The target is a blue (type 1) copper domain-containing protein from Actinomycetes, and the binder is a 118-residue nanobody.

Target sequence: MALAAGAGVIMLAACGSTGSAGPAASGGTPAGSMPGMHMPKAAAQPGKAVAANTVAIKNFAFAPAAVTVRVGTTVTWTNTDEEPHTVSATSGPFHSGALINGATYRYTFTKPGQYQYLCTIHPFMHGNVVVTQ

Starting nanobody: QVQLVESGGGLVQAGGSLRLSCAASGSSFIFNAMGWYRQAPGKQRDFLAVIGSRGNTRYADSVKGRFTISRDNAKNTAYLQMNSLKVEDTAVYYCAAYYEGIYPEEYWGQGTQVTVSS

Co-folded model of the target and the binder:
């Protein structure tokens, strides 16, 4: 009867309502339906962007959190945490897969703009790339 | 079946302290990370703190210096020490745990209410 799920689950224990994100895994918690957990933050003001083409992923953060580069620049992310992380644009063209400890991801920016991104595993981790002419 | 159970919430006066606990059961593994979030009425859930299995941490700016996350891997438990509480800290506090097996897995507790009175 689990639920459980059916018309109203939690296990969700802690979470069973409309899980639509994942496949119907009935054992664990329902796929993330909780508000605010997996949605990217609204566009923050780009803080003081640093002129840099490398970003470390460390202690659940992108460092620097905001970088500025010129069109044509390749940015390299390196994960220095033991936890896996991703680099995924919130509405842009770059999406890494899971980066284990020591892994890198590179992307070359060919158009000017602001590119906000996050870690899809830990969505509280946000970053920004400002690309200028 | 993995369950996260929060405890330690309650009513406290402004300036006071509380310690929340999040005990995980039904898991044969240690989570990659455990974290705390909160949700005030009418607001979205906010990230507060996260701790990795080796003790690496990150805090939201709004709670740095007042809140401390810790974990006990042997007990599969995370803690949130909350000091210098303000009325604005009133919310339901949720524990989350993260594990990456074949797919990233995210687990949530049911929440514990914290109410800070002036």
């Amino acid at each position: 009867m689990a639920l459980a799920a059916g018309a109203g689950v939690i296990m969700l224990a802690a979470c069973g309502s409309t899980g639509s994100a994942g496949p119907a895994a009935s054992g664990g918690t329902p796929a993330g339906s909780m508000p605010g957990m997996h949605m990217p933050k609204a566009a923050a003001q780009p803080g003081k962007a640093v002129a840099a083409n490398t970003v470390a992923i460390k202690n659940f953060a992108f460092a620097p959190a905001a970088v500025t580069v010129r069109v044509g620049t390749t940015v390299t992310w390196t994960n220095t945490d033991e936890e896996p992380h991703t680099v995924s644009a919130t509405s842009g063209p770059f999406h890494s897969g899971a980066l284990i400890n020591g892994a890198t991801y590179r992307y070359t920016f060919t158009k000017p703009g602001q590119y906000q991104y996050l870690c899809t595993i830990h969505p509280f981790m946000h970053g920004n790339v400002v690309v200028t002419q | 079946q993995v369950q996260l159970v929060e405890s330690g919430g309650g009513l406290v006066q402004a300036g006071g302290s509380l310690r929340l606990s999040c005990a995980a059961s039904g898991s044969s593994f240690i989570f990659n990370a455990m974290g705390w979030y909160r949700q005030a009425p009418g607001k979205q859930r906010d990230f507060l703190a996260v701790i990795g299995s080796r003790g690496n941490t990150r805090y939201a700016d709004s709670v740095k210096g007042r809140f401390t996350i810790s974990r006990d891997n042997a007990k599969n438990t995370a803690y949130l020490q909350m000091n210098s509480l303000k009325v604005e800290d009133t919310a339901v506090y949720y524990c989350a745990a993260y594990y990456e097996g074949i797919y990233p897995e995210e687990y949530w507790g049911q929440g514990t209410q914290v109410t800070v009175s002036s």

The site consists mostly of target loops. It includes the aromatic F60 and F124, the acidic stretch D81 to E83, a patch around P84, I121 and H122, and a segment carrying M34 and M37. Numbering runs sequentially along each chain and follows no antibody scheme. All structures and binding outcomes here come from computation, not from measurement.

## Mutant 1: R58N

The mutation is R to N at position 58 in CDR2, where arginine hydrogen-bonds to the target's F60 backbone and rests against F60 and A61. Its predicted effect on binding is about nil, so the starting design remains the reference, the best design so far. Asparagine keeps the hydrogen bond in a shifted pose, suggesting that arginine's extra packing adds little.

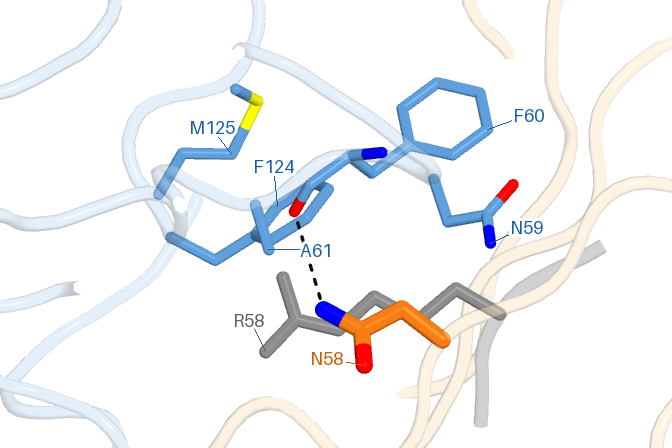
R58N near target N59, F60, A61, F124 and M125, with the old side chain gray, the new one orange and target residues blue. Throughout, dashed lines are the polar contacts of just the one model drawn; some don't hold up in repeat predictions, and the text doesn't count them.

## Mutant 2: G52N

G to N at position 52 adds a side chain where CDR2 only grazes target F60 and E83. What this produces in the model is far weaker binding, and it is dropped. No reliable pose emerges, so the new contacts are unknown. There may be no room for asparagine, or the loop may need glycine's backbone freedom.

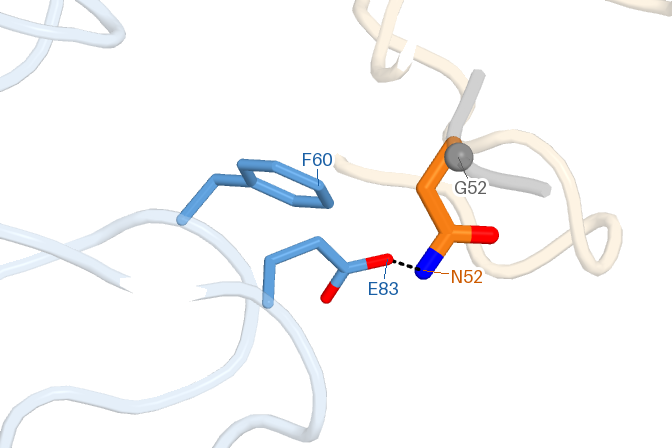
G52N with target F60 and E83.

## Mutant 3: N56D

N to D at position 56 changes a CDR2 residue that hydrogen-bonds to target E83. The computed call on binding is strongly unfavorable, and N56 stays. The complex cannot be placed with confidence, but a negative charge beside the target's acidic stretch is a plausible cause.

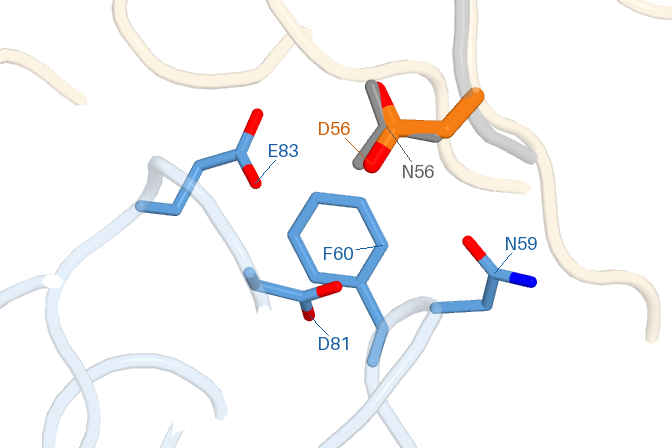
N56D laid onto the earlier pose, with target N59, F60, D81 and E83.

## Mutant 4: E100Y

E to Y at position 100 replaces a CDR3 glutamate lying against target P84. The expectation is that this greatly strengthens binding, and the mutant becomes the reference. The pose moves, and tyrosine contacts target E83, P84, I121 and H122, with a hydrogen bond to H122. The ring probably fills this patch better, while removing a negative charge near E83.

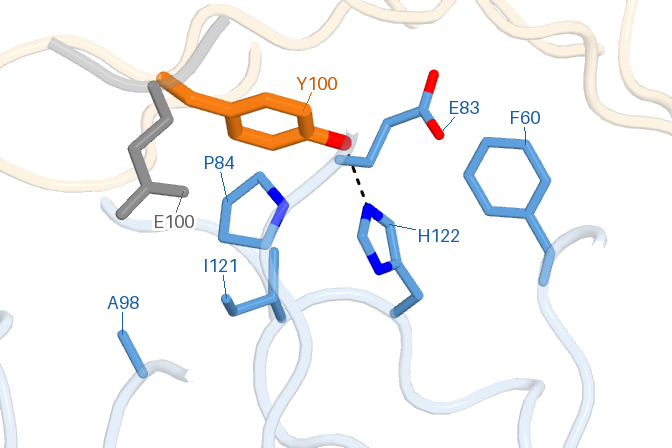
E100Y with target F60, E83, P84, A98, I121 and H122.

## Mutant 5: Y100F

Y to F at position 100 takes the hydroxyl off the tyrosine that bonds to target H122 and touches E83, P84 and I121. The model says this weakens the interface, so Y100 is kept. Phenylalanine settles against target P84, A98 and I121, losing E83 and H122. The hydroxyl appears useful here, perhaps because it suits the patch's polar edge.

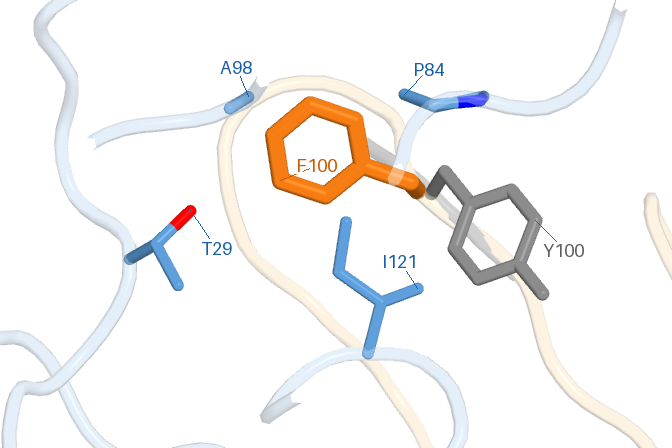
Y100F, with the old binder laid onto the new pose, near target T29, P84, A98 and I121.

## Mutant 6: P104V

P to V at position 104 alters a CDR3 residue that touches target I121 and shares a backbone hydrogen bond with A31. Predicted binding parallels the reference, which is retained. Valine keeps the I121 contact, but the backbone bond goes, as do contacts of binder Y107 with target G28 and binder W108 with target M37. A compact nonpolar side chain seems sufficient.

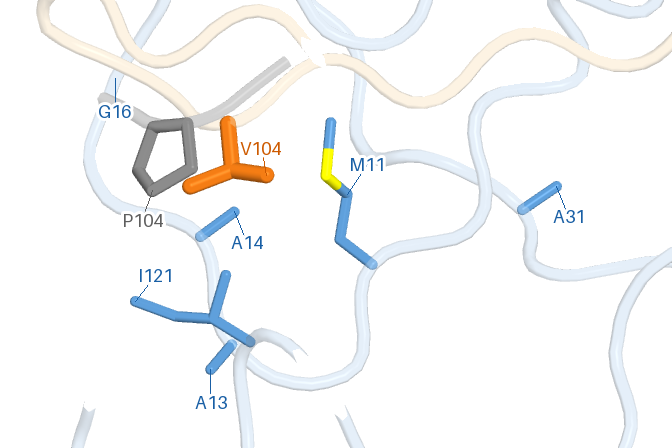
P104V with target M11, A13, A14, G16, A31 and I121.

## Mutant 7: N56L

N to L at position 56 puts a hydrophobic residue in place of the hydrogen-bond partner of target E83. The predicted effect is highly unfavorable, and the reference stands. Leucine lies against target F60 and D81 in an altered pose, while binder A33, R58 and Y100 lose their respective contacts with target F60, A61 and P84. Accommodating its branched bulk probably disturbs the wider interface.

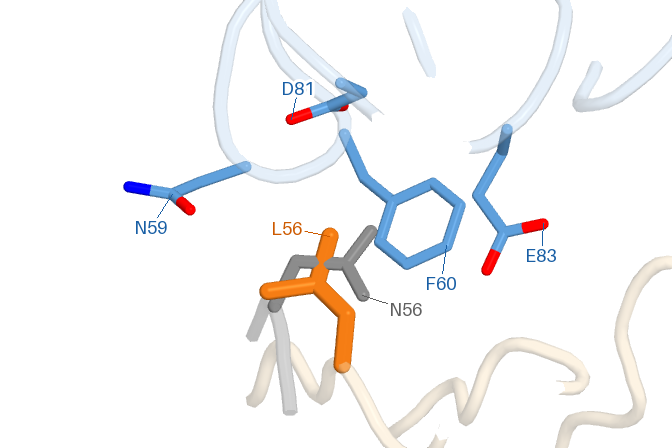
N56L with target N59, F60, D81 and E83.

## Mutant 8: V50T

V to T at position 50 introduces a hydroxyl where CDR2 meets target F60 and F124. Modelled binding is essentially unaltered, and V50 stays. Threonine touches both rings, probably because it is shaped like valine. Binder R45 and D46 gain hydrogen bonds to target H38, without evident net benefit.

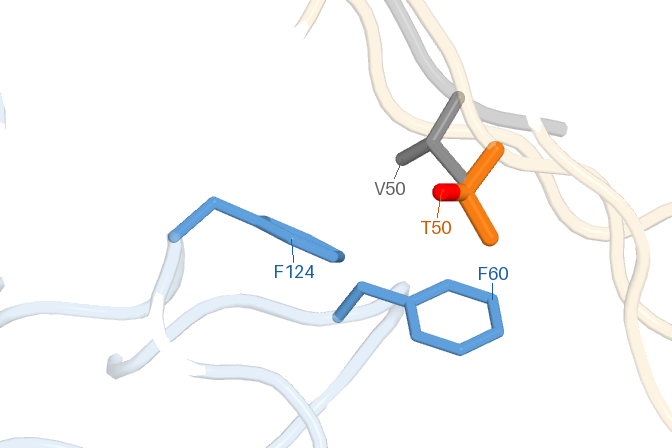
V50T with target F60 and F124.

## Mutant 9: E106I

E to I at position 106 replaces a CDR3 glutamate that touches target P30 and A31, bonds to the S33 backbone, and bonds through its own backbone to T29. The computed call is favorable, and I106 joins Y100 in the reference. Isoleucine keeps a backbone bond to T29 and meets target A31 and M34, nonpolar neighbors that likely suit it. The accompanying shift may also help, bringing binder Q44 against target M37 and letting binder R45 and D46 bond to target H38.

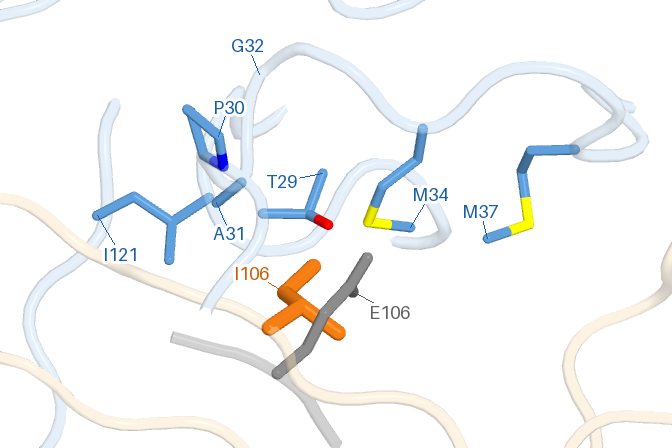
E106I with target T29, P30, A31, G32, M34, M37 and I121.

## Mutant 10: R54H

R to H at position 54 shortens a CDR2 side chain resting on target E82. This is expected to leave binding about unchanged, and R54 is kept. Histidine still reaches E82, although the pose moves and binder D46 loses its bond to target H38. A full positive charge does not seem essential here.

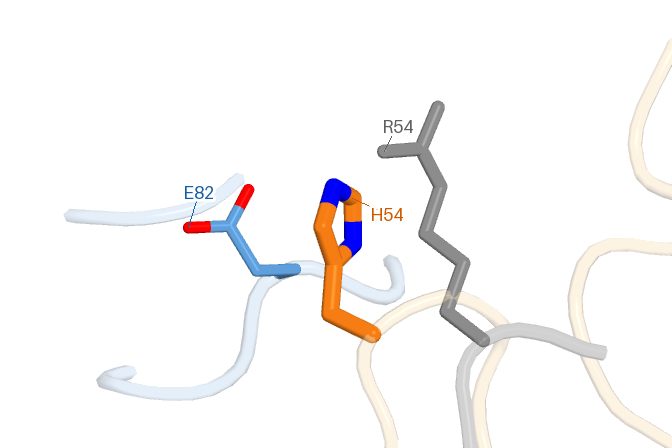
R54H with target E82.

## Mutant 11: I102Q

I to Q at position 102 puts a polar residue where CDR3 touches target L12. The model says the interface is about as strong as before, so the reference holds. Glutamine finds no stable partner, and binder Q44 comes off target M37. The L12 contact appears dispensable.

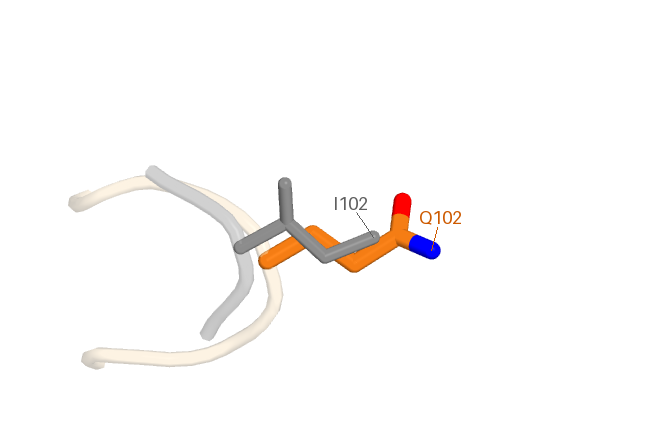
I102Q, with the old binder laid onto the new pose and no target residue near enough to draw.

## Mutant 12: V50M

V to M at position 50 lengthens the side chain facing target F60 and F124. The mutant's predicted binding roughly matches the reference, and it is not carried forward. Methionine contacts both rings, while binder Q44, R58 and Y100 slip away from target G36, A61 and I121, respectively. The aromatic pair seems to tolerate extra bulk without rewarding it.

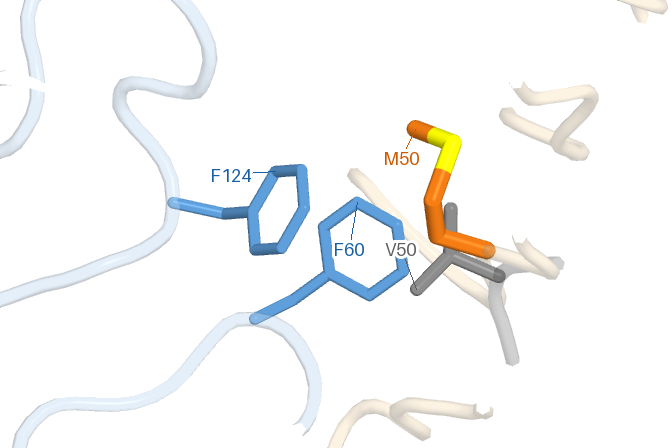
V50M with target F60 and F124.

## Mutant 13: N56A

N to A at position 56 removes the amide that bonds to target E83. The computed effect on binding is close to nil, and N56 remains. Alanine only brushes target N59 and F60, and binder Q44 loses target G36 and M37. The E83 bond thus looks optional, and aspartate and leucine probably suffer from what they add, namely charge and hydrophobic bulk.

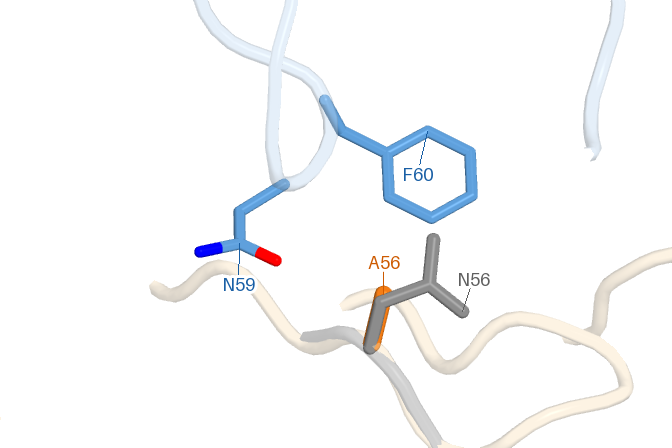
N56A, with the old binder laid onto the new pose, near target N59 and F60.

## Mutant 14: I102G

I to G at position 102 removes the side chain touching target L12. The result is tighter predicted binding, and the mutant becomes the reference.

Glycine has no steady contact of its own, but the pose rearranges. Binder N32 now bonds to target H122, and binder Y98 reaches target F124. Binder Y100 gains target A98 while giving up E83 and its H122 bond, and binder Q44 leaves target M37. Since glutamine also loses L12 but brings no gain, glycine's flexibility or small size probably lets CDR3 seat better.

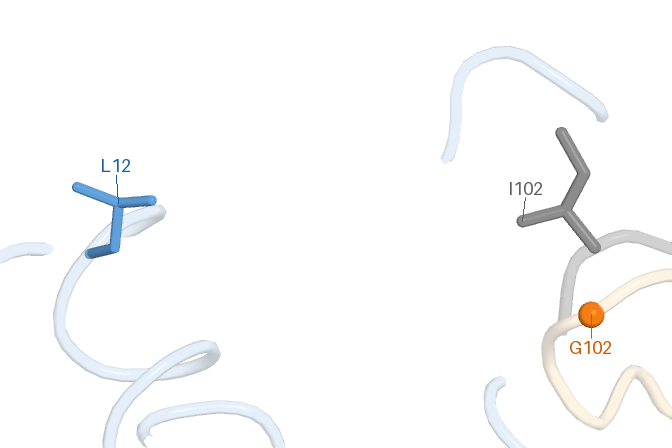
I102G with target L12.

## Mutant 15: P104R

P to R at position 104 replaces a proline that now lies against target T120 and I121. In predicted binding the mutant underperforms the reference, so P104 stays. Arginine keeps the I121 contact and bonds to the T120 backbone in a shifted pose, so the contacts do not explain the loss. Because valine was tolerated earlier, length or charge is a likelier cause than losing proline's rigidity.

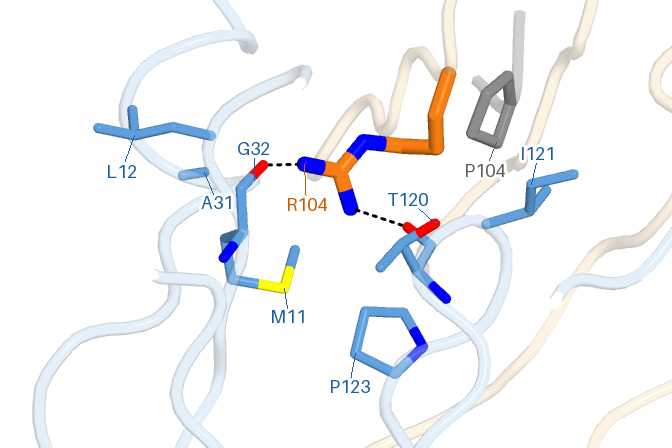
P104R with target M11, L12, A31, G32, T120, I121 and P123.

## The resulting design

The best design carries E100Y, I102G and E106I, all in CDR3. It is predicted to bind far better than the start, and its interface is modelled with confidence.

Final nanobody: QVQLVESGGGLVQAGGSLRLSCAASGSSFIFNAMGWYRQAPGKQRDFLAVIGSRGNTRYADSVKGRFTISRDNAKNTAYLQMNSLKVEDTAVYYCAAYYYGGYPEIYWGQGTQVTVSS

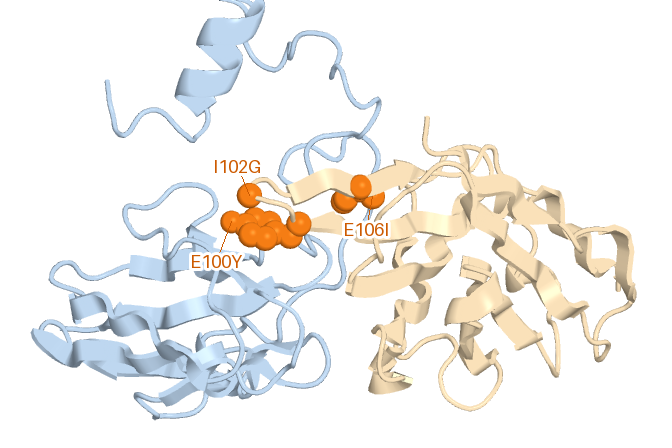
The whole final complex, with the target pale blue, the binder pale orange and side chains that differ from the start as orange spheres.

## What this target wants

The predictions favor covering target F60 and F124, here with binder A33, F47, V50, R58 and Y98. Position 50 accepts valine, threonine or methionine, and position 58 accepts arginine or asparagine, both of which bond to the F60 backbone. Binder framework residues Y37, R45 and W108 surround target M37.

In CDR3, the predictions favor tyrosine at 100 against the target's P84 and I121 patch, over glutamate or phenylalanine, even though its H122 bond does not persist. They also favor glycine at 102, compact proline or valine at 104 beside target I121, and nonpolar isoleucine at 106, which ends up against target P123.

In CDR2, beside the target's acidic stretch, they favor glycine at 52, arginine or histidine at 54, and asparagine or alanine at 56. The main things they argue against are asparagine at 52, negative charge or a bulky hydrophobe at 56, and a long, charged arginine at 104.